Scientist: A tyrosine sits on a helix of this adenine methyltransferase from Actinomycetota, right beside an arginine, and a 67-residue minibinder is set against it.

The target: MPVKSAAAAPPGGFTGAGGAAFSSARDDWETPAWLFSALDSEFHFTLDAASSDANAKCERHLTKRDDGLAADWGGERVWVNPPYGRGVGAWARKAAIEGAKPRTTVALLVAARTDTEWFLRYILGHAEIRLVRGRIRFELAGVAQGPAPFPSMVAVFGEGAAPGKVSSIANAAARGGKGAS

The starting binder: SSSAASRRSRRAFKIALTILKELEEARRRGRSPNGFSREETEADLRVLMKLRPDETAALIRRLFAAL

Structure prediction before any mutation:
């Protein structure tokens, strides 16, 4: 077997603290602090199921090595900001299954792509939907980046959720949600 | 009026129906629409059946047998 060379520079050379454009090729995009704080004040999350040691929102957290999709989330109040891309459907399916467990709440942050199989199968009719006003700026190492090229939603499953309810989340971190213009 | 156990049972039942449809589709197409294996899908269904095993399992078996 030939030795795999790592001499080449990483694709897409990201260097700026001033804001990287969103890419689904990255799996380390962090939930904006304002959005997490707003939901955490309501749900008091106990587990971050899709994280790294560097970006976890909860002391108890699961990393890629832990395999959050295989773990048991029962009895937890779970925050999930999954890797974006082809695998998002697996996370939506997991959230719906785990949310059925006793004393379990799952809040899942995903793009508001209502035309996808995973939305229609696992979110619609199973979750409460909270539409995020405006475009969120995902963070890298705690620093907000450029606005996401899609609207976002938080799907809430399990205890404390009202399946079928649709509401919005004000952009409270933008100083009470007042318009800049 | 609903109790917490009744609400959990209804949630478990609704997602179990979705997973049953995935099994049926996987049988017809040879692969799940979301890339899950038949074995993974069956394992998830067994988890859901344990959440209220007597009634949920019996109902799911009747629905699966009708496919």
């Amino acid at each position: 077997m030939p030795v795999k060379s790592a001499a080449a520079a990483p694709p897409g050379g990201f260097t700026g603290a001033g804001g990287a454009a969103f890419s689904s090729a990255r799996d380390d995009w962090e939930t904006p602090a304002w959005l997490f704080s707003a939901l955490d004040s309501e749900f008091h999350f106990t587990l971050d199921a899709a994280s790294s040691d560097a970006n976890a929102k909860c002391e108890r957290h699961l990393t890629k090595r832990d395999d959050g999709l295989a773990a048991d989330w029962g009895g937890e109040r779970v925050w999930v900001n999954p890797p974006y891309g082809r695998g998002v459907g697996a996370w939506a399916r997991k959230a719906a299954i785990e949310g059925a467990k006793p004393r379990t709440t799952v809040a899942l942050l995903v793009a508001a792509r209502t035309d996808t199989e995973w939305f229609l199968r696992y979110i619609l009719g199973h979750a409460e939907i909270r539409l995020v006003r405006g475009r969120i700026r995902f963070e890298l190492a705690g620093v907000a980046q450029g606005p996401a090229p899609f609207p976002s939603m938080v799907a809430v499953f399990g205890e404390g959720a009202a399946p079928g309810k649709v509401s919005s989340i004000a952009n409270a971190a933008a100083r009470g949600g007042k318009g800049a213009s | 009026s609903s109790s917490a156990a009744s609400r959990r049972s209804r949630r478990a039942f609704k997602i179990a129906l979705t997973i049953l449809k995935e099994l049926e589709e996987a049988r017809r197409r040879g692969r799940s629409p979301n890339g899950f294996s038949r074995e993974e899908t069956e394992a998830d269904l067994r988890v859901l059946m344990k959440l209220r095993p007597d009634e949920t399992a019996a109902l799911i078996r009747r629905l699966f047998a009708a496919l």

What surrounds that tyrosine?

Colleague: It is the target's Y122, next to R121. A neighbouring target helix presents R93, A96, I97 and A100, and loops add H126 and E159. The binder meets them with two helices and the connecting loop. Every structure and binding outcome here is computed, not measured.

Scientist: The binder's E22 forms a salt bridge with the target's R93 and lies against Y122, hydrogen bonding to it. Does E22→Q weaken or strengthen the association?

Colleague: It is predicted to weaken it greatly, and the complex has no reliable model. Glutamine keeps the shape and can still hydrogen bond, so the missing charge is the likely cause.

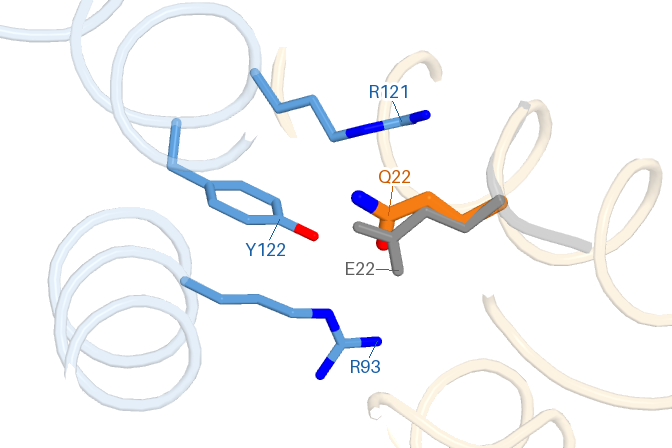
E22→Q overlaid on the earlier pose near R93, R121 and Y122, with the old side chain gray, the new one orange and target residues blue. Throughout, dashed lines are the polar contacts of just the one model drawn; only those that persist from model to model count as bonds in the text.

Scientist: What consequence does E22→L have, with a hydrophobic side chain facing R93 and Y122?

Colleague: Predicted binding becomes much weaker, again without a dependable pose. Leucine could lie against a ring, but it offers neither the salt bridge nor the hydrogen bond.

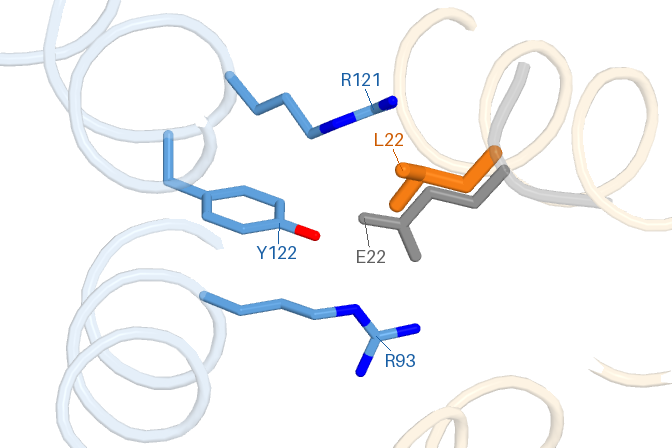
E22→L overlaid on the earlier pose near the target's R93, R121 and Y122.

Scientist: In the binder's loop, P33 just grazes the target's R121. Say what P33→Q does to the interaction.

Colleague: Nothing notable; the modelled interaction holds. Glutamine grazes R121 too, and the binder's E22 gains a salt bridge to that arginine, with no clear benefit. The starting design remains the current lead.

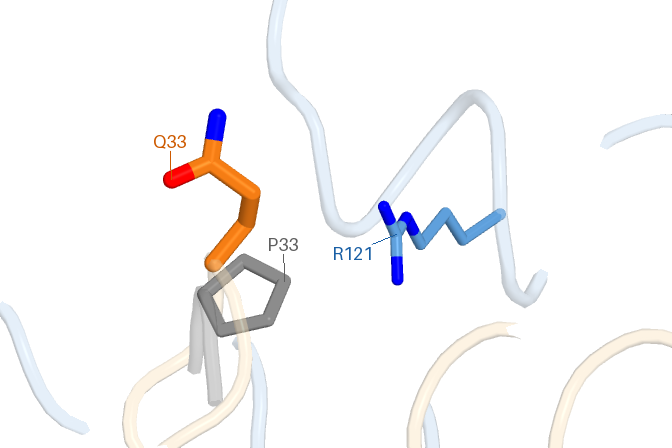
P33→Q beside the target's R121.

Scientist: Back at the glutamate that meets R93 and Y122, does E22→K weaken or strengthen the association?

Colleague: It weakens it sharply in the prediction, and no pose can be trusted. Lysine would bring positive charge near the target's arginines. All three replacements remove the carboxylate, which suggests that this spot needs an acid.

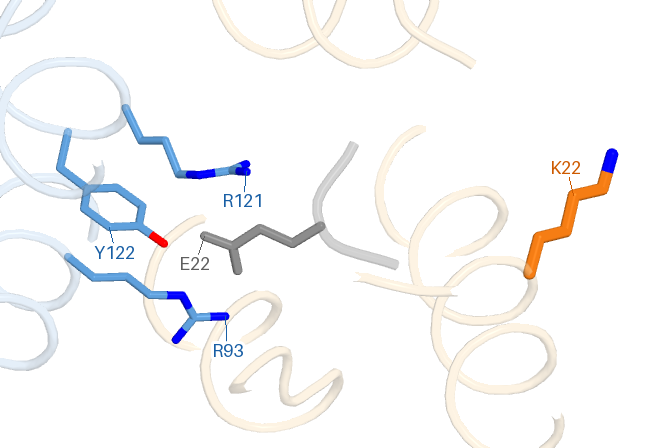
E22→K overlaid on the earlier pose near the target's R93, R121 and Y122.

Scientist: E24, on the binder's first helix, makes no lasting contact with the target. What consequence does E24→R have?

Colleague: Essentially none; predicted binding is unchanged. The arginine also stays clear of the target, which probably explains why this charge reversal is tolerated. The mutation is not kept.

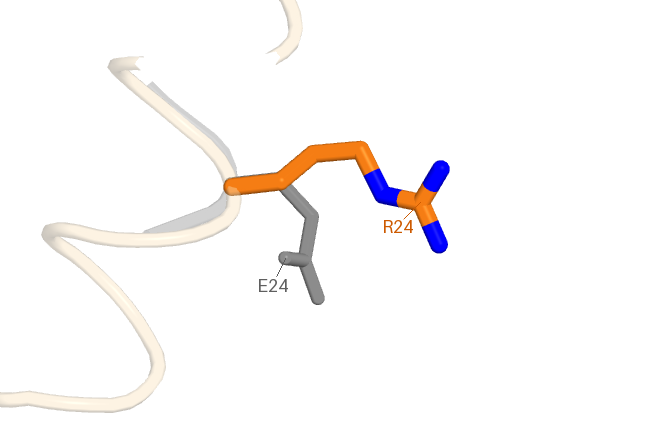
E24→R, with no target residue close enough to draw.

Scientist: The binder's T18 rests against the target's R121 and Y122 and hydrogen bonds to H126. Say what T18→A does.

Colleague: It tightens the predicted interaction greatly, and this design becomes the current lead. Alanine keeps only the Y122 contact. Elsewhere in the binder, I19 gains contact with the target's I97 and Y122, N34 loses its hydrogen bond to Y122, and E25 comes near the similarly charged target residue E117. A smaller side chain may let the helix settle closer, with better packing outweighing the lost hydrogen bonds.

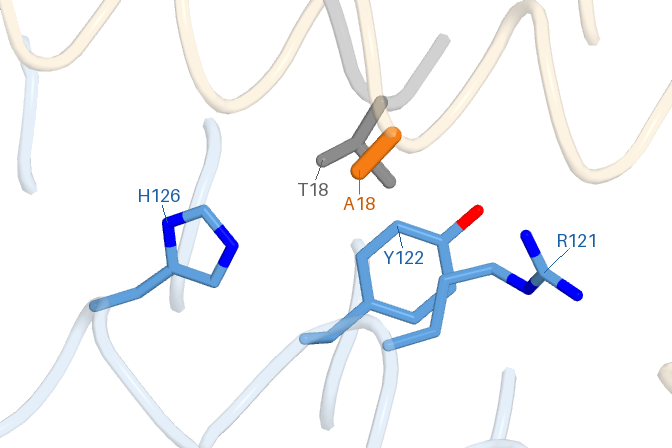
T18→A beside the target's R121, Y122 and H126.

Scientist: Building on A18, then: E40, in the binder's second helix, only brushes the target's R93. Does E40→T weaken or strengthen the association?

Colleague: It is expected to weaken it severely, leaving the pose uncertain. So light a contact doesn't explain that. Losing negative charge near R93, or threonine's poorer fit in helices, might contribute.

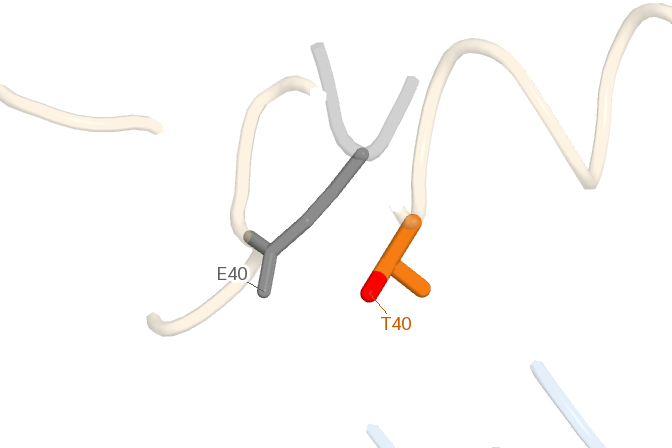
E40→T, with no target residue close enough to draw.

Scientist: F36, in the binder's loop, lies against the target's A90 and R93. What consequence does F36→R have?

Colleague: Computed binding becomes much weaker. The arginine still touches R93, but sets positive charge against positive charge and gives up A90. The binder's P33 also loses a contact it makes with the target's E117 in the current lead. Repulsion and lost packing probably both matter.

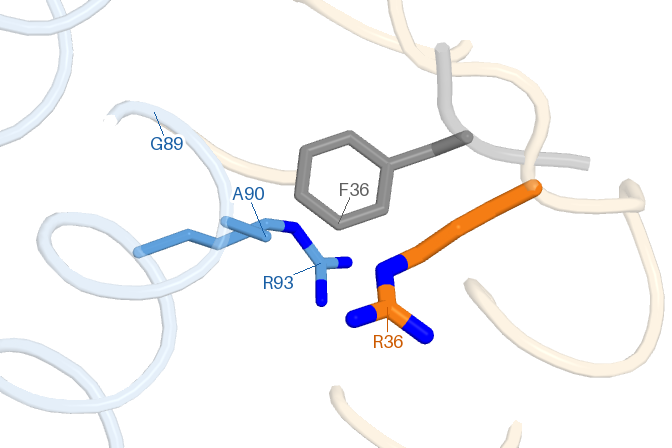
F36→R beside the target's G89, A90 and R93.

Scientist: The binder's A12 makes glancing contact with the target's A100. Say what A12→K does.

Colleague: It loosens the predicted interaction drastically, and the binder finds no convincing placement. Alanine faces the target helix here, and there may be no room for a long, charged side chain.

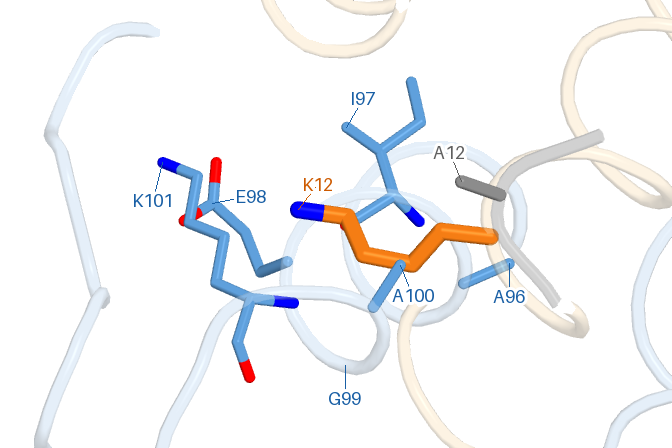
A12→K overlaid on the earlier pose near the target's A96 through K101.

Scientist: The binder's A18 sits against the target's Y122. Does A18→D weaken or strengthen the association?

Colleague: The prediction is a far weaker association, with no reliable pose. Aspartate would probably have to shed water in a tight space. Since alanine also does better than threonine, the position seems to favor something small and nonpolar.

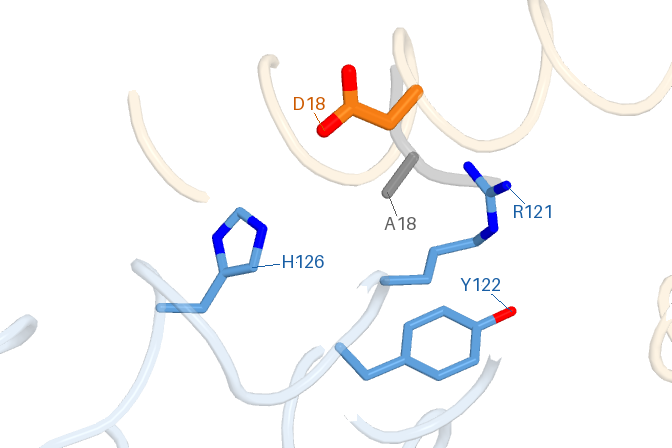
A18→D beside the target's R121, Y122 and H126.

Scientist: The binder's R11 leans on the target's G158. What consequence does R11→H have?

Colleague: Modelled binding becomes much weaker. Histidine loses G158 and only skims the target's H126. Further away, the binder's P33 parts from E117 and its V47 from I97. Arginine's reach may help seat the whole binder.

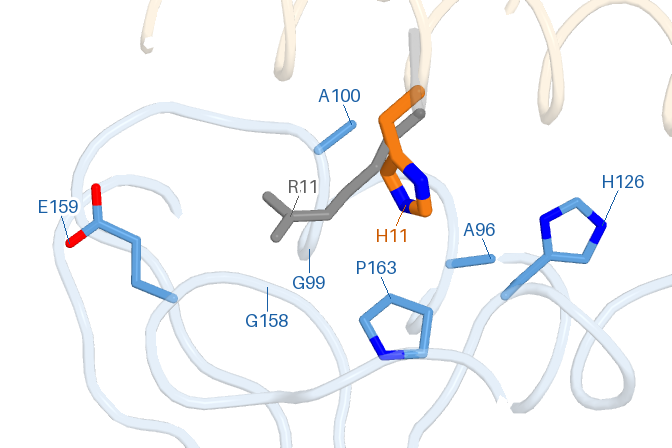
R11→H among target residues including H126, G158 and E159.

Scientist: L51, on the binder's second helix, nestles against the target's A100 and K101. Say what L51→F does.

Colleague: It loosens the predicted interaction a great deal. Phenylalanine keeps K101 but trades A100 for P102, and the binder's P33 again loses E117. The ring is perhaps too bulky for leucine's place, so matching hydrophobicity alone seems insufficient.

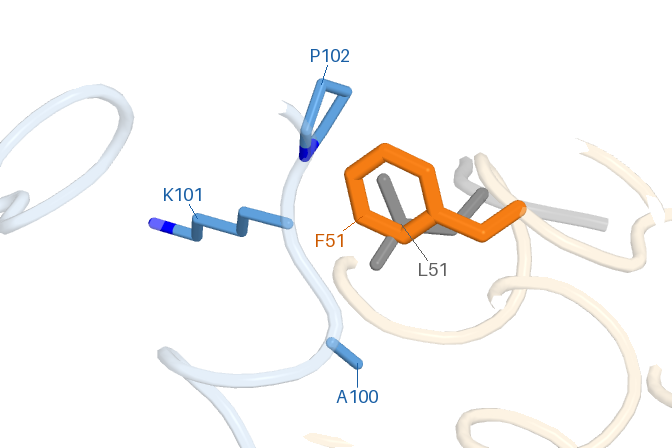
L51→F beside the target's A100, K101 and P102.

Scientist: Returning to the phenylalanine against A90 and R93, does F36→E weaken or strengthen the association?

Colleague: It is predicted to weaken it greatly. Glutamate could in principle pair with R93, but it holds no stable contact with the target, and the P33 contact with E117 goes too. With both charges faring badly, the ring's broad nonpolar surface is probably what counts.

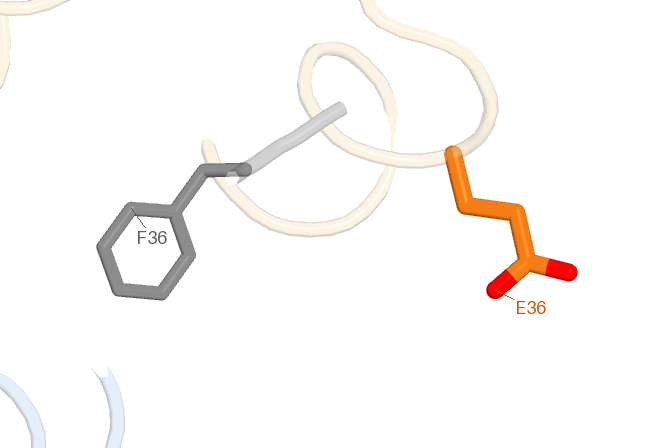
F36→E with the old binder overlaid on the new pose, and no target residue close enough to draw.

Scientist: The binder's I15 sits against the target's A96. What consequence does I15→F have?

Colleague: Expected binding becomes far weaker, and the pose is in doubt. Isoleucine lies in the middle of the contact face, where a larger, rigid ring could wedge the partners apart.

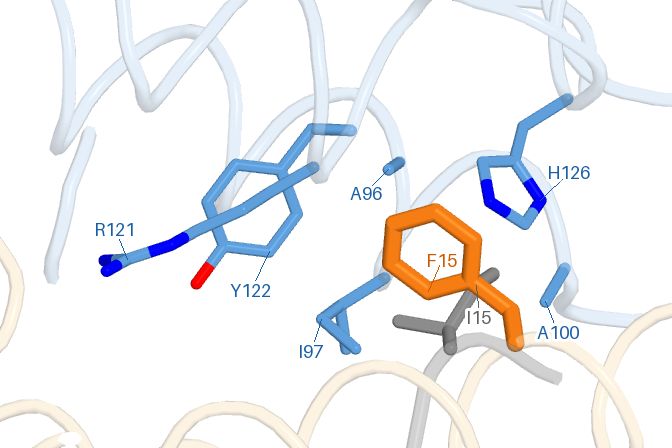
I15→F among target residues including A96, I97, A100 and H126.

Scientist: The binder's E25 forms a salt bridge with the target's R121, while lying near the negative E117. Say what E25→P does.

Colleague: It loosens the predicted interaction severely, and no credible complex emerges. Proline removes the salt bridge and lacks the backbone NH that a helix relies on. Either could be responsible.

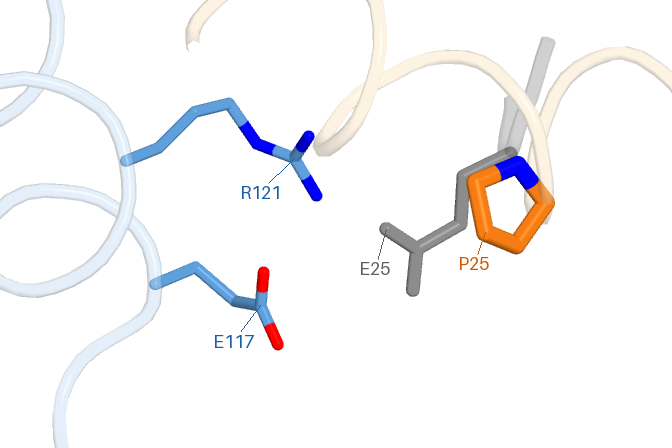
E25→P overlaid on the earlier pose near the target's E117 and R121.

Scientist: At that same glutamate, near R121 and E117, does E25→D weaken or strengthen the association?

Colleague: It strengthens it in the prediction, and this design becomes the current lead. Aspartate keeps the R121 salt bridge and is no longer close to E117. The binder's N34 now touches E117 and hydrogen bonds to the backbone of the target's W118. The shorter acid probably preserves the attraction while easing the repulsion.

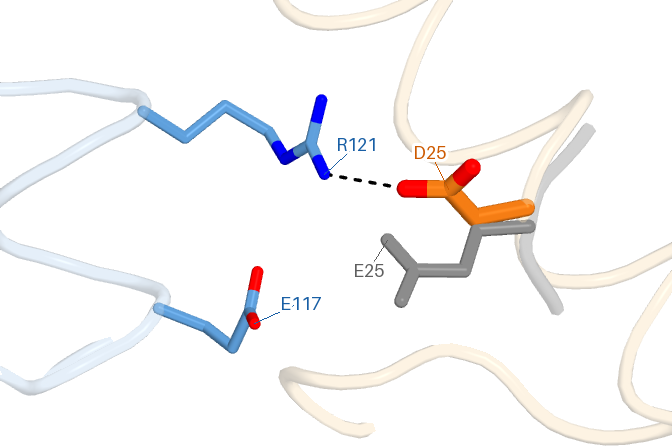
E25→D beside the target's E117 and R121.

Scientist: Which design comes out best overall?

Colleague: The one carrying T18→A and E25→D. It is predicted to bind far better than the starting design, with a confidently modelled interface.

Its sequence: SSSAASRRSRRAFKIALAILKELEDARRRGRSPNGFSREETEADLRVLMKLRPDETAALIRRLFAAL

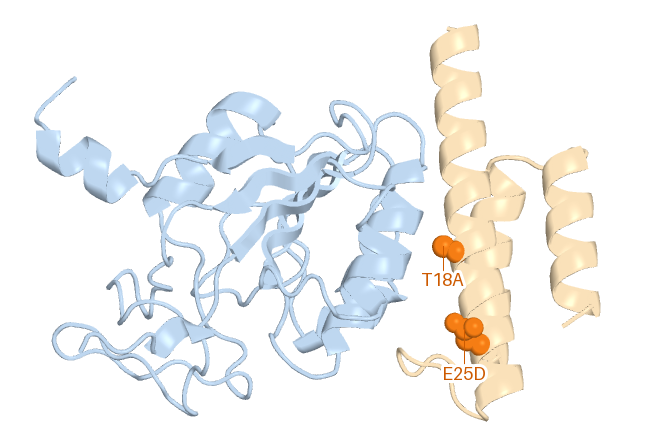
The whole final complex, with the target pale blue, the binder pale orange and the side chains that differ from the start as orange spheres.

Scientist: So what does this target want from a binder?

Colleague: The predictions favor a closely fitted nonpolar centre. That means a small alanine at binder position 18 against the target's Y122, I15 against A96, L51 against A100 and K101, and the F36 ring against A90 and R93. The binder's I19, V47 and L48 cover the target's I97, though these are not varied.

Around that centre, they favor acids facing the target's arginines. The binder's E22 appears to need its carboxylate, although in the final model it hydrogen bonds to Y122 and rests against R121 without the original R93 salt bridge. D44 pairs with R93, and the short D25 pairs with R121 while avoiding E117. Toward the binder's N-terminus, R8 pairs with the target's E159, and R11 is preferred to histidine beside G158.

The models argue against extra bulk at binder positions 12, 15 and 51, an acid at 18, either charge at 36, and proline at 25. Positions 24 and 33 tolerate the replacements tried, but E40 does not, so a light contact is no guarantee that a residue is free to change.